# Fitting an antibody Fv to the ribosomal silencing factor RsfS

The chemical problem on the ribosomal silencing factor RsfS, from Gammaproteobacteria, is that greasy and charged side chains sit close together on its strands, helices and loops. An antibody has to cover the former without stranding the latter away from water. All structures and binding outcomes here are predictions, with no measured affinities behind them.

Target sequence: MNSKNIELSLVNELDNSKAHDVVTINVSKITSEMMSMIIATGNSTRHVRSVSMAITEFAKNQDIKVIGIEGQNSGEWVLIDLGDTVVHVMLSETRKLYDLEKLWSQPKSAS

Starting Fv: VH: EVQLVESGGGLVQPGGSLRLSCAASGYAISIYSIHWVRQAPGKGLEWVARVVPFIGITSYNQKFKGRFTLSVDNSKNTAYLQMNSLRAEDTAVYYCARLATKWWGQGTLVTVSS VL: DIQMTQSPSSLSASVGDRVTITCRSSQSILDDFGNNLLHWYQQKPGKAPKLLIYTASNLASGVPSRFSGSGSGTDFTLTISSLQPEDFATYFCSQLYGDPYTFGQGTKVEIK

Structure prediction before any mutation:
Amino acid sequence: MNSKNIELSLVNELDNSKAHDVVTINVSKITSEMMSMIIATGNSTRHVRSVSMAITEFAKNQDIKVIGIEGQNSGEWVLIDLGDTVVHVMLSETRKLYDLEKLWSQPKSAS
Amino acid sequence: EVQLVESGGGLVQPGGSLRLSCAASGYAISIYSIHWVRQAPGKGLEWVARVVPFIGITSYNQKFKGRFTLSVDNSKNTAYLQMNSLRAEDTAVYYCARLATKWWGQGTLVTVSS
Amino acid sequence: DIQMTQSPSSLSASVGDRVTITCRSSQSILDDFGNNLLHWYQQKPGKAPKLLIYTASNLASGVPSRFSGSGSGTDFTLTISSLQPEDFATYFCSQLYGDPYTFGQGTKVEIK
């Protein structure tokens, strides 16, 4: 399965796990393989952990190796490193605190 | 081709400061955690810090907290390690890496000597 | 902090020998998802570490099949089934389970 199909399948699994505000960011500027971030929101620390478990299990079932997982103990923000794709699952409060869309959409001409 | 390149190392006196750079090419630096790992001459590897660039979360080995600061400039596709109050024991080769991958830089030497 | 202890600190072996290096963590590094967050690296003098094995047992891309990893929880093993001249190096284990991330002290492999 190529990287684009893997990305789409991960988004579908996040939707199936009832995560919301799912956003995919393709940040690759060069000819390397697909590199993307997927951002999703859960309703509670238990839900964030549950979504993260579902993503990890889905990856294993697709022979996608899980390189690392960060933040699982708290459930406020979980990073799942799948190599060329990184999945972030977080609470609404955490997502708002870091204002991720603003970081990537800051007007450059304002200076 | 993904590549990470460190720069900014050199000779500095105790108490001094240096800023190391980790320039990424072949991918956008913001999509993965960037780690700094150091190695004193003839010694093992020691994790220094990481940043999750797209959300700006940093974590530091407590040994370095207060002296070292990570930052990222996405427009230059570069991560920085600001090192202050340097000591002789900070002498090491400093690597930037996507830690559990083959993507490590070649390292930059920091020598702290009076 | 999670301490990673390697054994032995150094060894000498001949080309063709089976080499075994162990790594023990001070606590389990098996996560809630069933992943052992243990990695093995090879480092030659003057070079950056090179990933050999990720998540305890998965061979990294381009790494010869004579390298293998095993173990779970706290006890992990790197095996070189038939040592080659290019395998002269120092080998490190690392855990990415707990913050701070930590490395074993290294095992230097020398050829007789």

Numbering runs sequentially along each chain. Each candidate is made from, and compared with, the best design so far, called the parent.

## CDR-H2 and CDR-L1

Basically, heavy-chain I57E with light-chain L37Q leaves predicted binding about where it was. The isoleucine rests against target Y98, and the glutamate gives that up. The glutamine grazes target I69, while light-chain N35 gains a hydrogen bond to target K60. These small changes may cancel, and the starting design remains the parent.

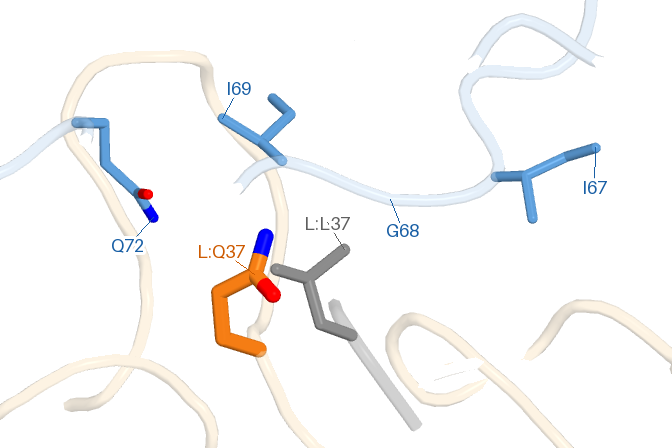
Light-chain L37Q near target I67, G68, I69 and Q72, with the old side chain gray, the new one orange and target residues blue, as in all close-ups. Here and below, any dashes link polar atoms that lie close in one sampled model; a bond that most other predictions lack is treated as absent in the text.

Light-chain F33E on the binder: predicted binding is down against the parent. The CDR-L1 phenylalanine covers target S52, M53 and T56 on a helix, plus I69 and Q72. The glutamate variant cannot be placed reliably, so its contacts are unknown, but a carboxylate is presumably a poor replacement for a ring lying on methionine and isoleucine.

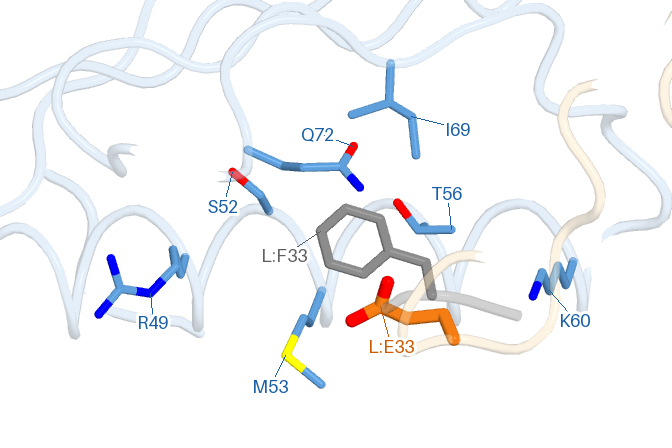
Light-chain F33E, laid onto the parent's pose, beside target S52, M53, T56 and I69.

Due to heavy-chain F54L, the modelled interaction is greatly reinforced. The CDR-H2 phenylalanine touches target M37, I39, H88, L100 and W104, whereas leucine keeps only H88 and L100. However, the backbone of heavy-chain I31 now hydrogen-bonds to target H88, heavy-chain I55 reaches target M90, and light-chain L37 meets target I69. A smaller hydrophobe probably lets the surrounding loops settle closer. This candidate becomes the parent.

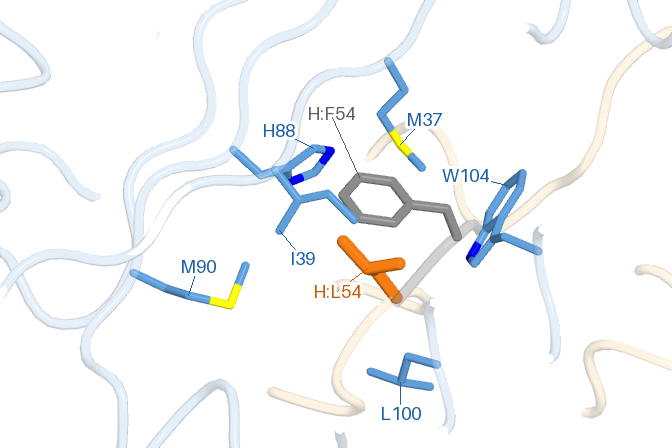
Heavy-chain F54L among target M37, I39, H88, L100 and W104.

Consider heavy-chain Y32P with light-chain F33D, which weakens predicted binding severely. In the parent, the tyrosine lies against target M34 and V86, and the phenylalanine covers its helical patch, now including target R49. The variant yields no trustworthy complex. Both aromatic rings disappear together, so this candidate cannot apportion the damage.

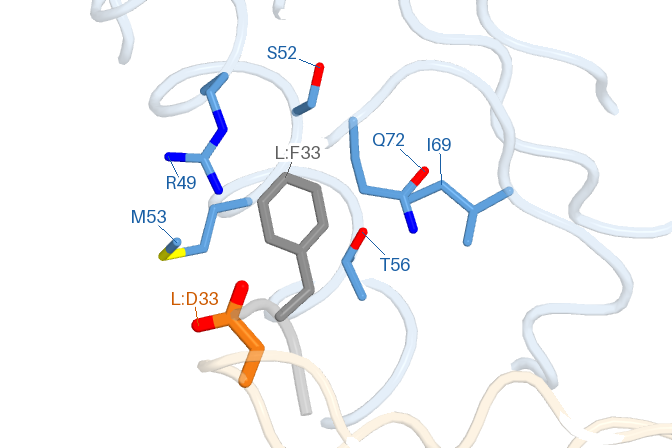
Light-chain F33D, laid onto the parent's pose, beside target R49, M53, T56 and I69.

## CDR-H1 and the light-chain loops

Basically, heavy-chain G26L with light-chain Y101A pushes predicted binding downward. Leucine leans on target I30, which glycine only brushes, while alanine drops the tyrosine's faint contact with target E70. The Fv repositions: heavy-chain R98 gains a salt bridge to target D81, but heavy-chain I31 loses target M34 and W104, and heavy-chain I55 loses target L100. The lost hydrophobic contact may outweigh the gains, though either mutation could be responsible.

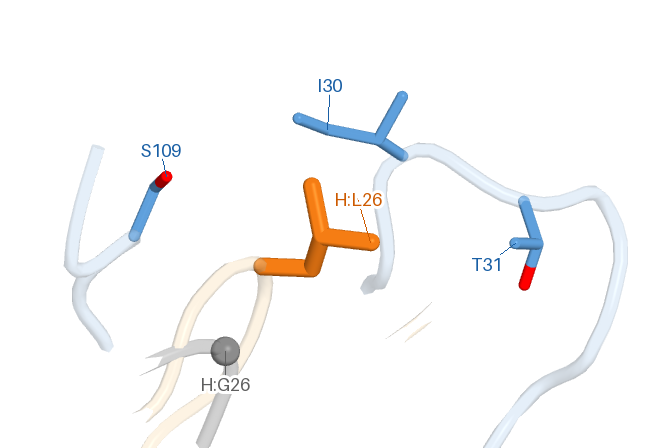
Heavy-chain G26L near target I30 and T31.

Light-chain N35F and G98D on the binder: predicted binding is up. The CDR-L1 asparagine only skims target T56, V66 and I69, whereas phenylalanine sits firmly against all of them and K60. A broad nonpolar face plausibly suits these side chains. In CDR-L3, aspartate just reaches target N73, where glycine has no lasting contact. Although heavy-chain A28 and I31 lose target W104, and light-chain L37 loses target I69, both mutations enter the parent.

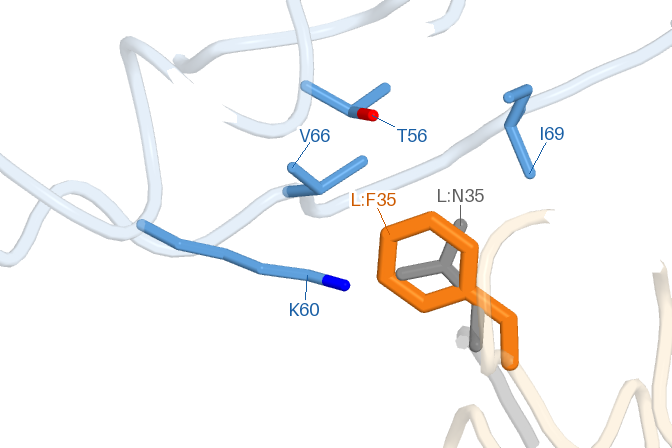
Light-chain N35F beside target T56, K60, V66 and I69.

Due to heavy-chain A28F and K102L together, the computed interaction is essentially undisturbed. Phenylalanine trades the alanine's contact with target I30 for a glancing one with target W104. Neither lysine nor leucine engages the target from CDR-H3. The extra hydrophobic surface seems to find little to cover, and neither mutation is kept.

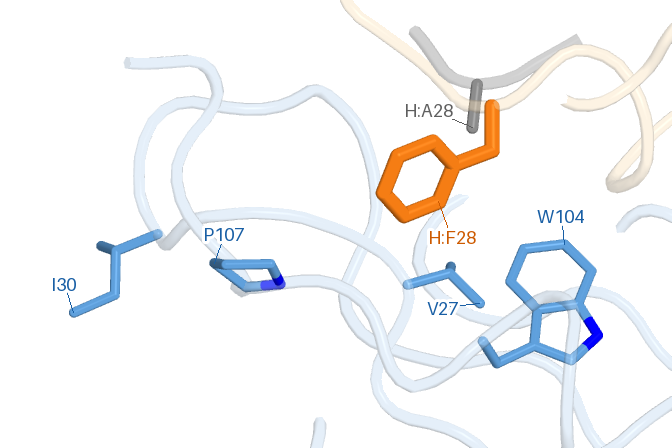
Heavy-chain A28F near target V27, I30 and W104.

## The target's strands and the neighboring helix

Consider heavy-chain V52K with light-chain D98Y, which sharply worsens predicted binding. Valine rests against target W77, while lysine instead hydrogen-bonds to that residue's backbone. Heavy-chain R50 loses its salt bridge to target E70, heavy-chain L54 loses target H88, and heavy-chain I57 loses target W77. The tyrosine, like the aspartate, only grazes target N73. A long cation beside the arginine is the likelier culprit, although it is not tested alone.

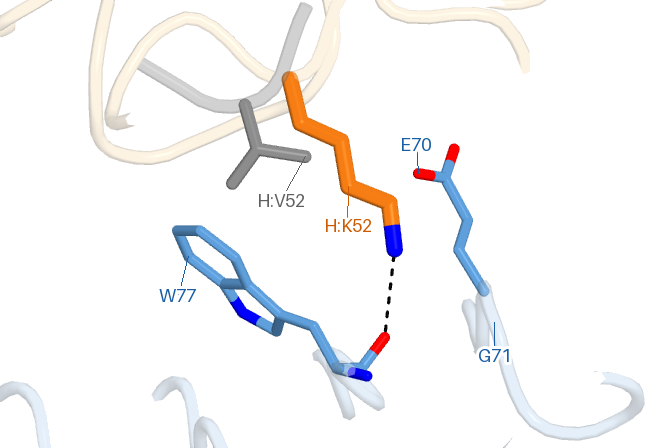
Heavy-chain V52K beside target E70, G71 and W77.

Basically, light-chain F35E lowers predicted binding. Glutamate forms a salt bridge with target K60 and still touches target V66 and I69, but loses T56. New hydrogen bonds appear to target K60, Q72 and N73, while light-chain D31 loses its own to target Q72 and light-chain F33 leaves target R49. An exposed ion pair competes with water, so it apparently cannot repay the loss of the ring. The parent keeps phenylalanine.

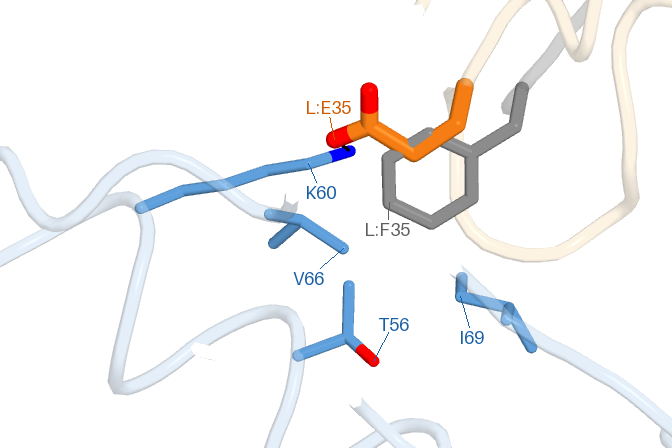
Light-chain F35E beside target T56, K60, V66 and I69.

Heavy-chain L54W and light-chain N58W on the binder: predicted binding is far below the parent's. The leucine nestles among target I39, H88, L100 and L103, and the CDR-L2 asparagine brushes target K65. No dependable arrangement emerges with the tryptophans. Crowding at heavy-chain position 54 would fit leucine's advantage over phenylalanine, but the light-chain mutation may contribute too.

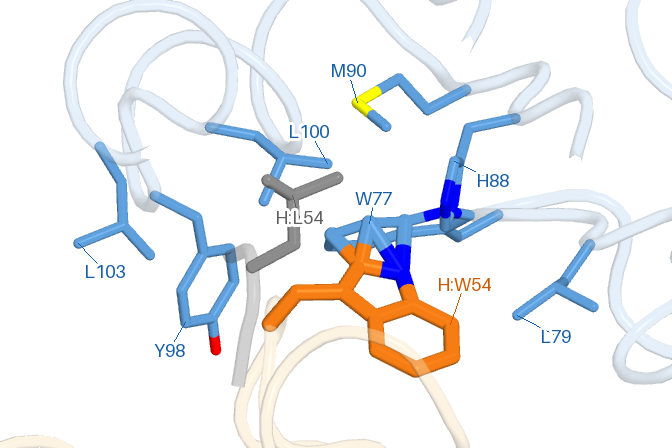
Heavy-chain L54W among target W77, H88, M90, L100 and L103.

Due to heavy-chain A100N, the modelled interaction is neither reinforced nor undermined. This CDR-H3 asparagine reaches target G68, whereas alanine has no persistent partner. Meanwhile light-chain F33 and F35 lose their contacts with target K60, perhaps offsetting the gain. The parent is unchanged.

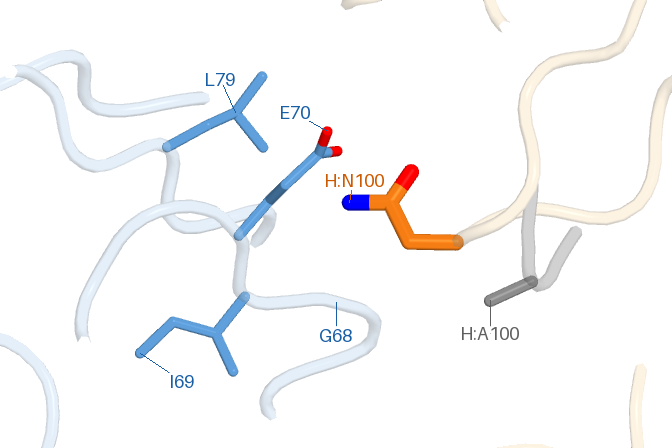
Heavy-chain A100N near target G68, I69, E70 and L79.

Consider heavy-chain Y32P alone, which greatly worsens predicted binding. Tyrosine covers target M34, D81 and V86, while proline only grazes the last two. The Fv moves, and the backbone hydrogen bonds from heavy-chain G26 to target T31 and heavy-chain I31 to target H88 disappear. Proline removes the ring and restricts the backbone, which probably unseats CDR-H1. This mutation could by itself account for the earlier drop alongside light-chain F33D.

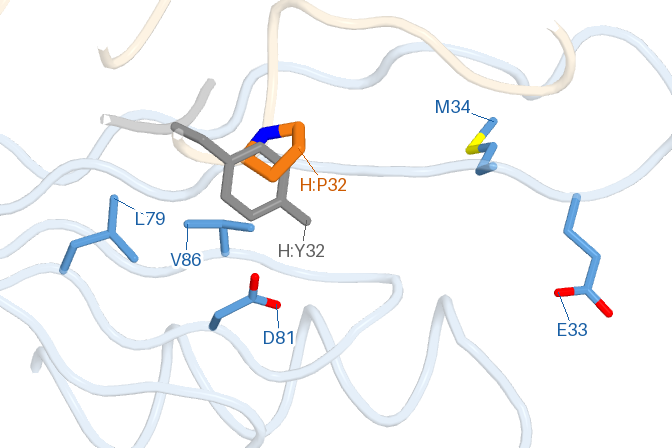
Heavy-chain Y32P beside target M34, D81 and V86.

Basically, light-chain F33L pushes computed binding downward. Leucine retains target S52, M53, I69 and Q72, but loses R49, T56 and the backbone hydrogen bond to K60. The salt bridge from light-chain D32 to target R49 goes too. Taken with the acidic replacements, this suggests that the patch needs the breadth of an aromatic ring as well as hydrophobicity.

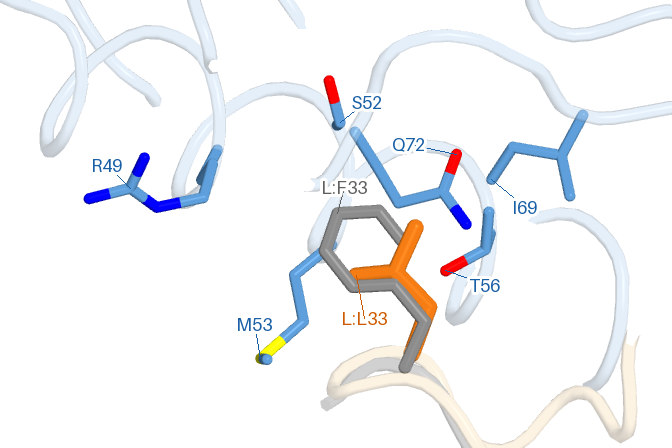
Light-chain F33L beside target R49, S52, M53, T56, I69 and Q72.

## The heavy-chain loops and CDR-L3

Heavy-chain S30I and A100N on the binder: predicted binding is up on the parent. Serine brushes target M37, and isoleucine extends that light contact to target H88 and L103. The asparagine skims target I67 and G68. Heavy-chain I31 also gains target I30, and heavy-chain W103 hydrogen-bonds to target E33. Since heavy-chain A100N alone changes little, the isoleucine probably matters more, though the two may cooperate. Both are carried forward.

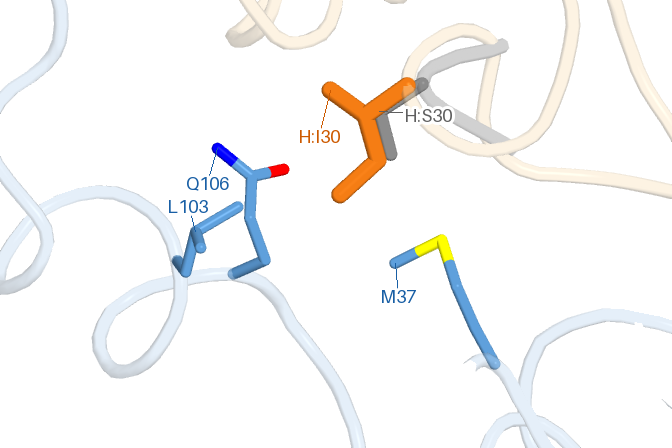
Heavy-chain S30I near target M37, L103 and Q106.

Due to light-chain D98G, a reversion, the predicted interaction is practically undisturbed. Only the aspartate's faint contact with target N73 goes. This points to light-chain N35F as the source of the gain when those two mutations arrive together. The parent retains aspartate.

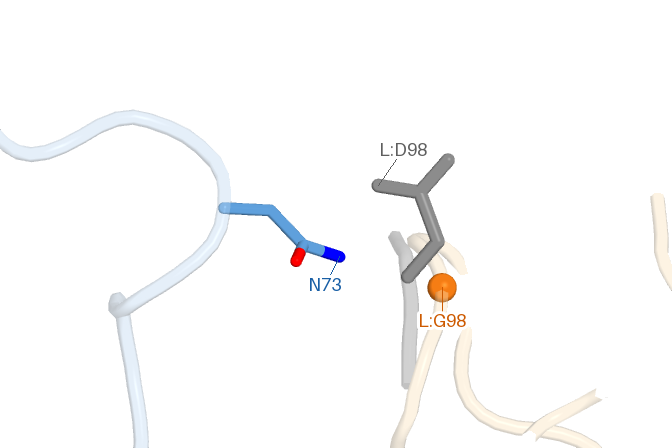
Light-chain D98G near target N73.

Consider heavy-chain Y27S with I55M, which tends to worsen modelled binding. Serine keeps a slight touch on target T31 but drops the tyrosine's on target I30 and E33. Methionine holds target M90 and T94 but loses the isoleucine's contacts with target W77 and Y98. Heavy-chain I31 and Y32 both leave target M34. Either loop could explain the decline, which comes despite a new salt bridge from heavy-chain R98 to target D81.

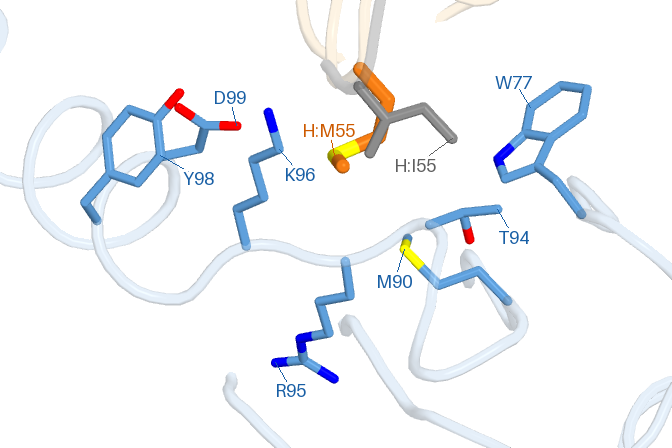
Heavy-chain I55M among target W77, M90, T94 and Y98.

Basically, heavy-chain I30W with I31Y sends predicted binding downward. Tryptophan makes fuller contact than isoleucine, against target M37, L103 and W104. Tyrosine preserves target V27, M34 and the backbone hydrogen bond to H88, but loses target I30 and T31. Heavy-chain A28 and V2 also lose target I30 and E33, respectively. Together, the larger rings may pry CDR-H1 away from this target loop.

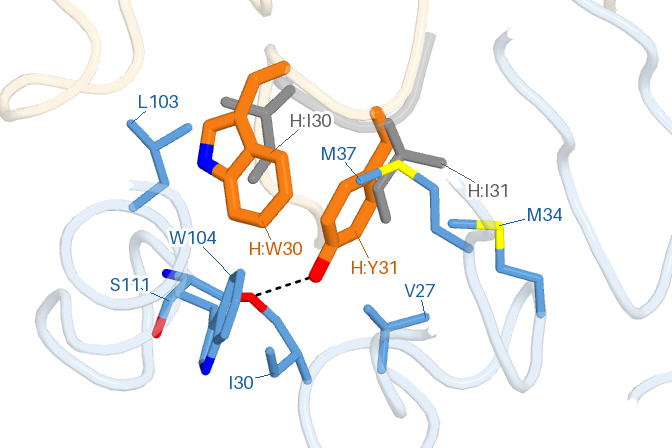
Heavy-chain I31Y and I30W near target V27, I30, M34, M37, L103 and W104.

Heavy-chain Y32R on the binder: predicted binding is below the parent's. Arginine forms salt bridges with target E33 and D81 and keeps V86, but gives up M34. Heavy-chain W103 loses its hydrogen bond to target E33, and heavy-chain I31 loses target I30. As with proline, losing the ring's cover of the methionine seems costly, even with complementary charges nearby.

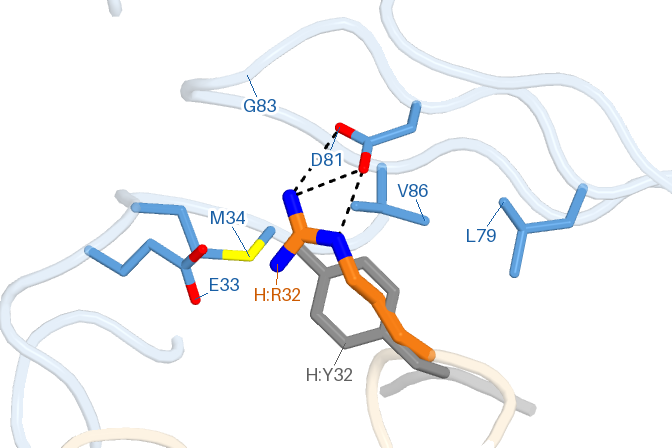
Heavy-chain Y32R beside target E33, M34, D81 and V86.

## The assembled interface

The best design carries heavy-chain S30I, F54L and A100N with light-chain N35F and G98D. Its predicted binding is far better than that of the starting Fv, and its interface is modelled with confidence.

Final Fv: VH: EVQLVESGGGLVQPGGSLRLSCAASGYAIIIYSIHWVRQAPGKGLEWVARVVPLIGITSYNQKFKGRFTLSVDNSKNTAYLQMNSLRAEDTAVYYCARLNTKWWGQGTLVTVSS VL: DIQMTQSPSSLSASVGDRVTITCRSSQSILDDFGFNLLHWYQQKPGKAPKLLIYTASNLASGVPSRFSGSGSGTDFTLTISSLQPEDFATYFCSQLYDDPYTFGQGTKVEIK

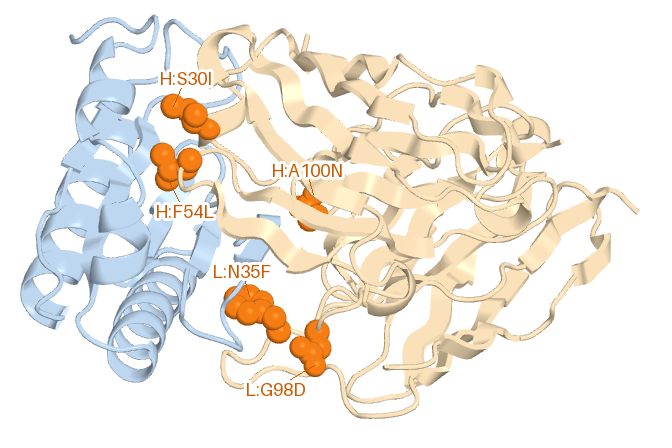
The whole final complex, with the target pale blue, the binder pale orange and side chains that differ from the start as orange spheres.

On the target's strands, the predictions favor modest aliphatic side chains: leucine at heavy-chain 54 against target I39 and H88, with heavy-chain V52, I55 and I57 around target W77. In CDR-H1 they favor heavy-chain Y32 over target M34 and V86, heavy-chain I31 along the neighboring target loop, and probably isoleucine at heavy-chain 30. Along the target helix bearing M53, T56 and K60, they favor phenylalanine at both light-chain 33 and 35.

Polar contacts accompany this packing and look worth preserving: heavy-chain S33, H35 and R50 with target E70, heavy-chain R98 and W103 with target E33, and light-chain D32 with target R49.

The predictions argue against proline at heavy-chain 32, an aromatic ring at heavy-chain 54 and, less certainly, lysine at heavy-chain 52 or paired large rings at heavy-chain 30 and 31. They also disfavor swapping a well-seated aromatic for a charge, even when that charge finds a salt bridge.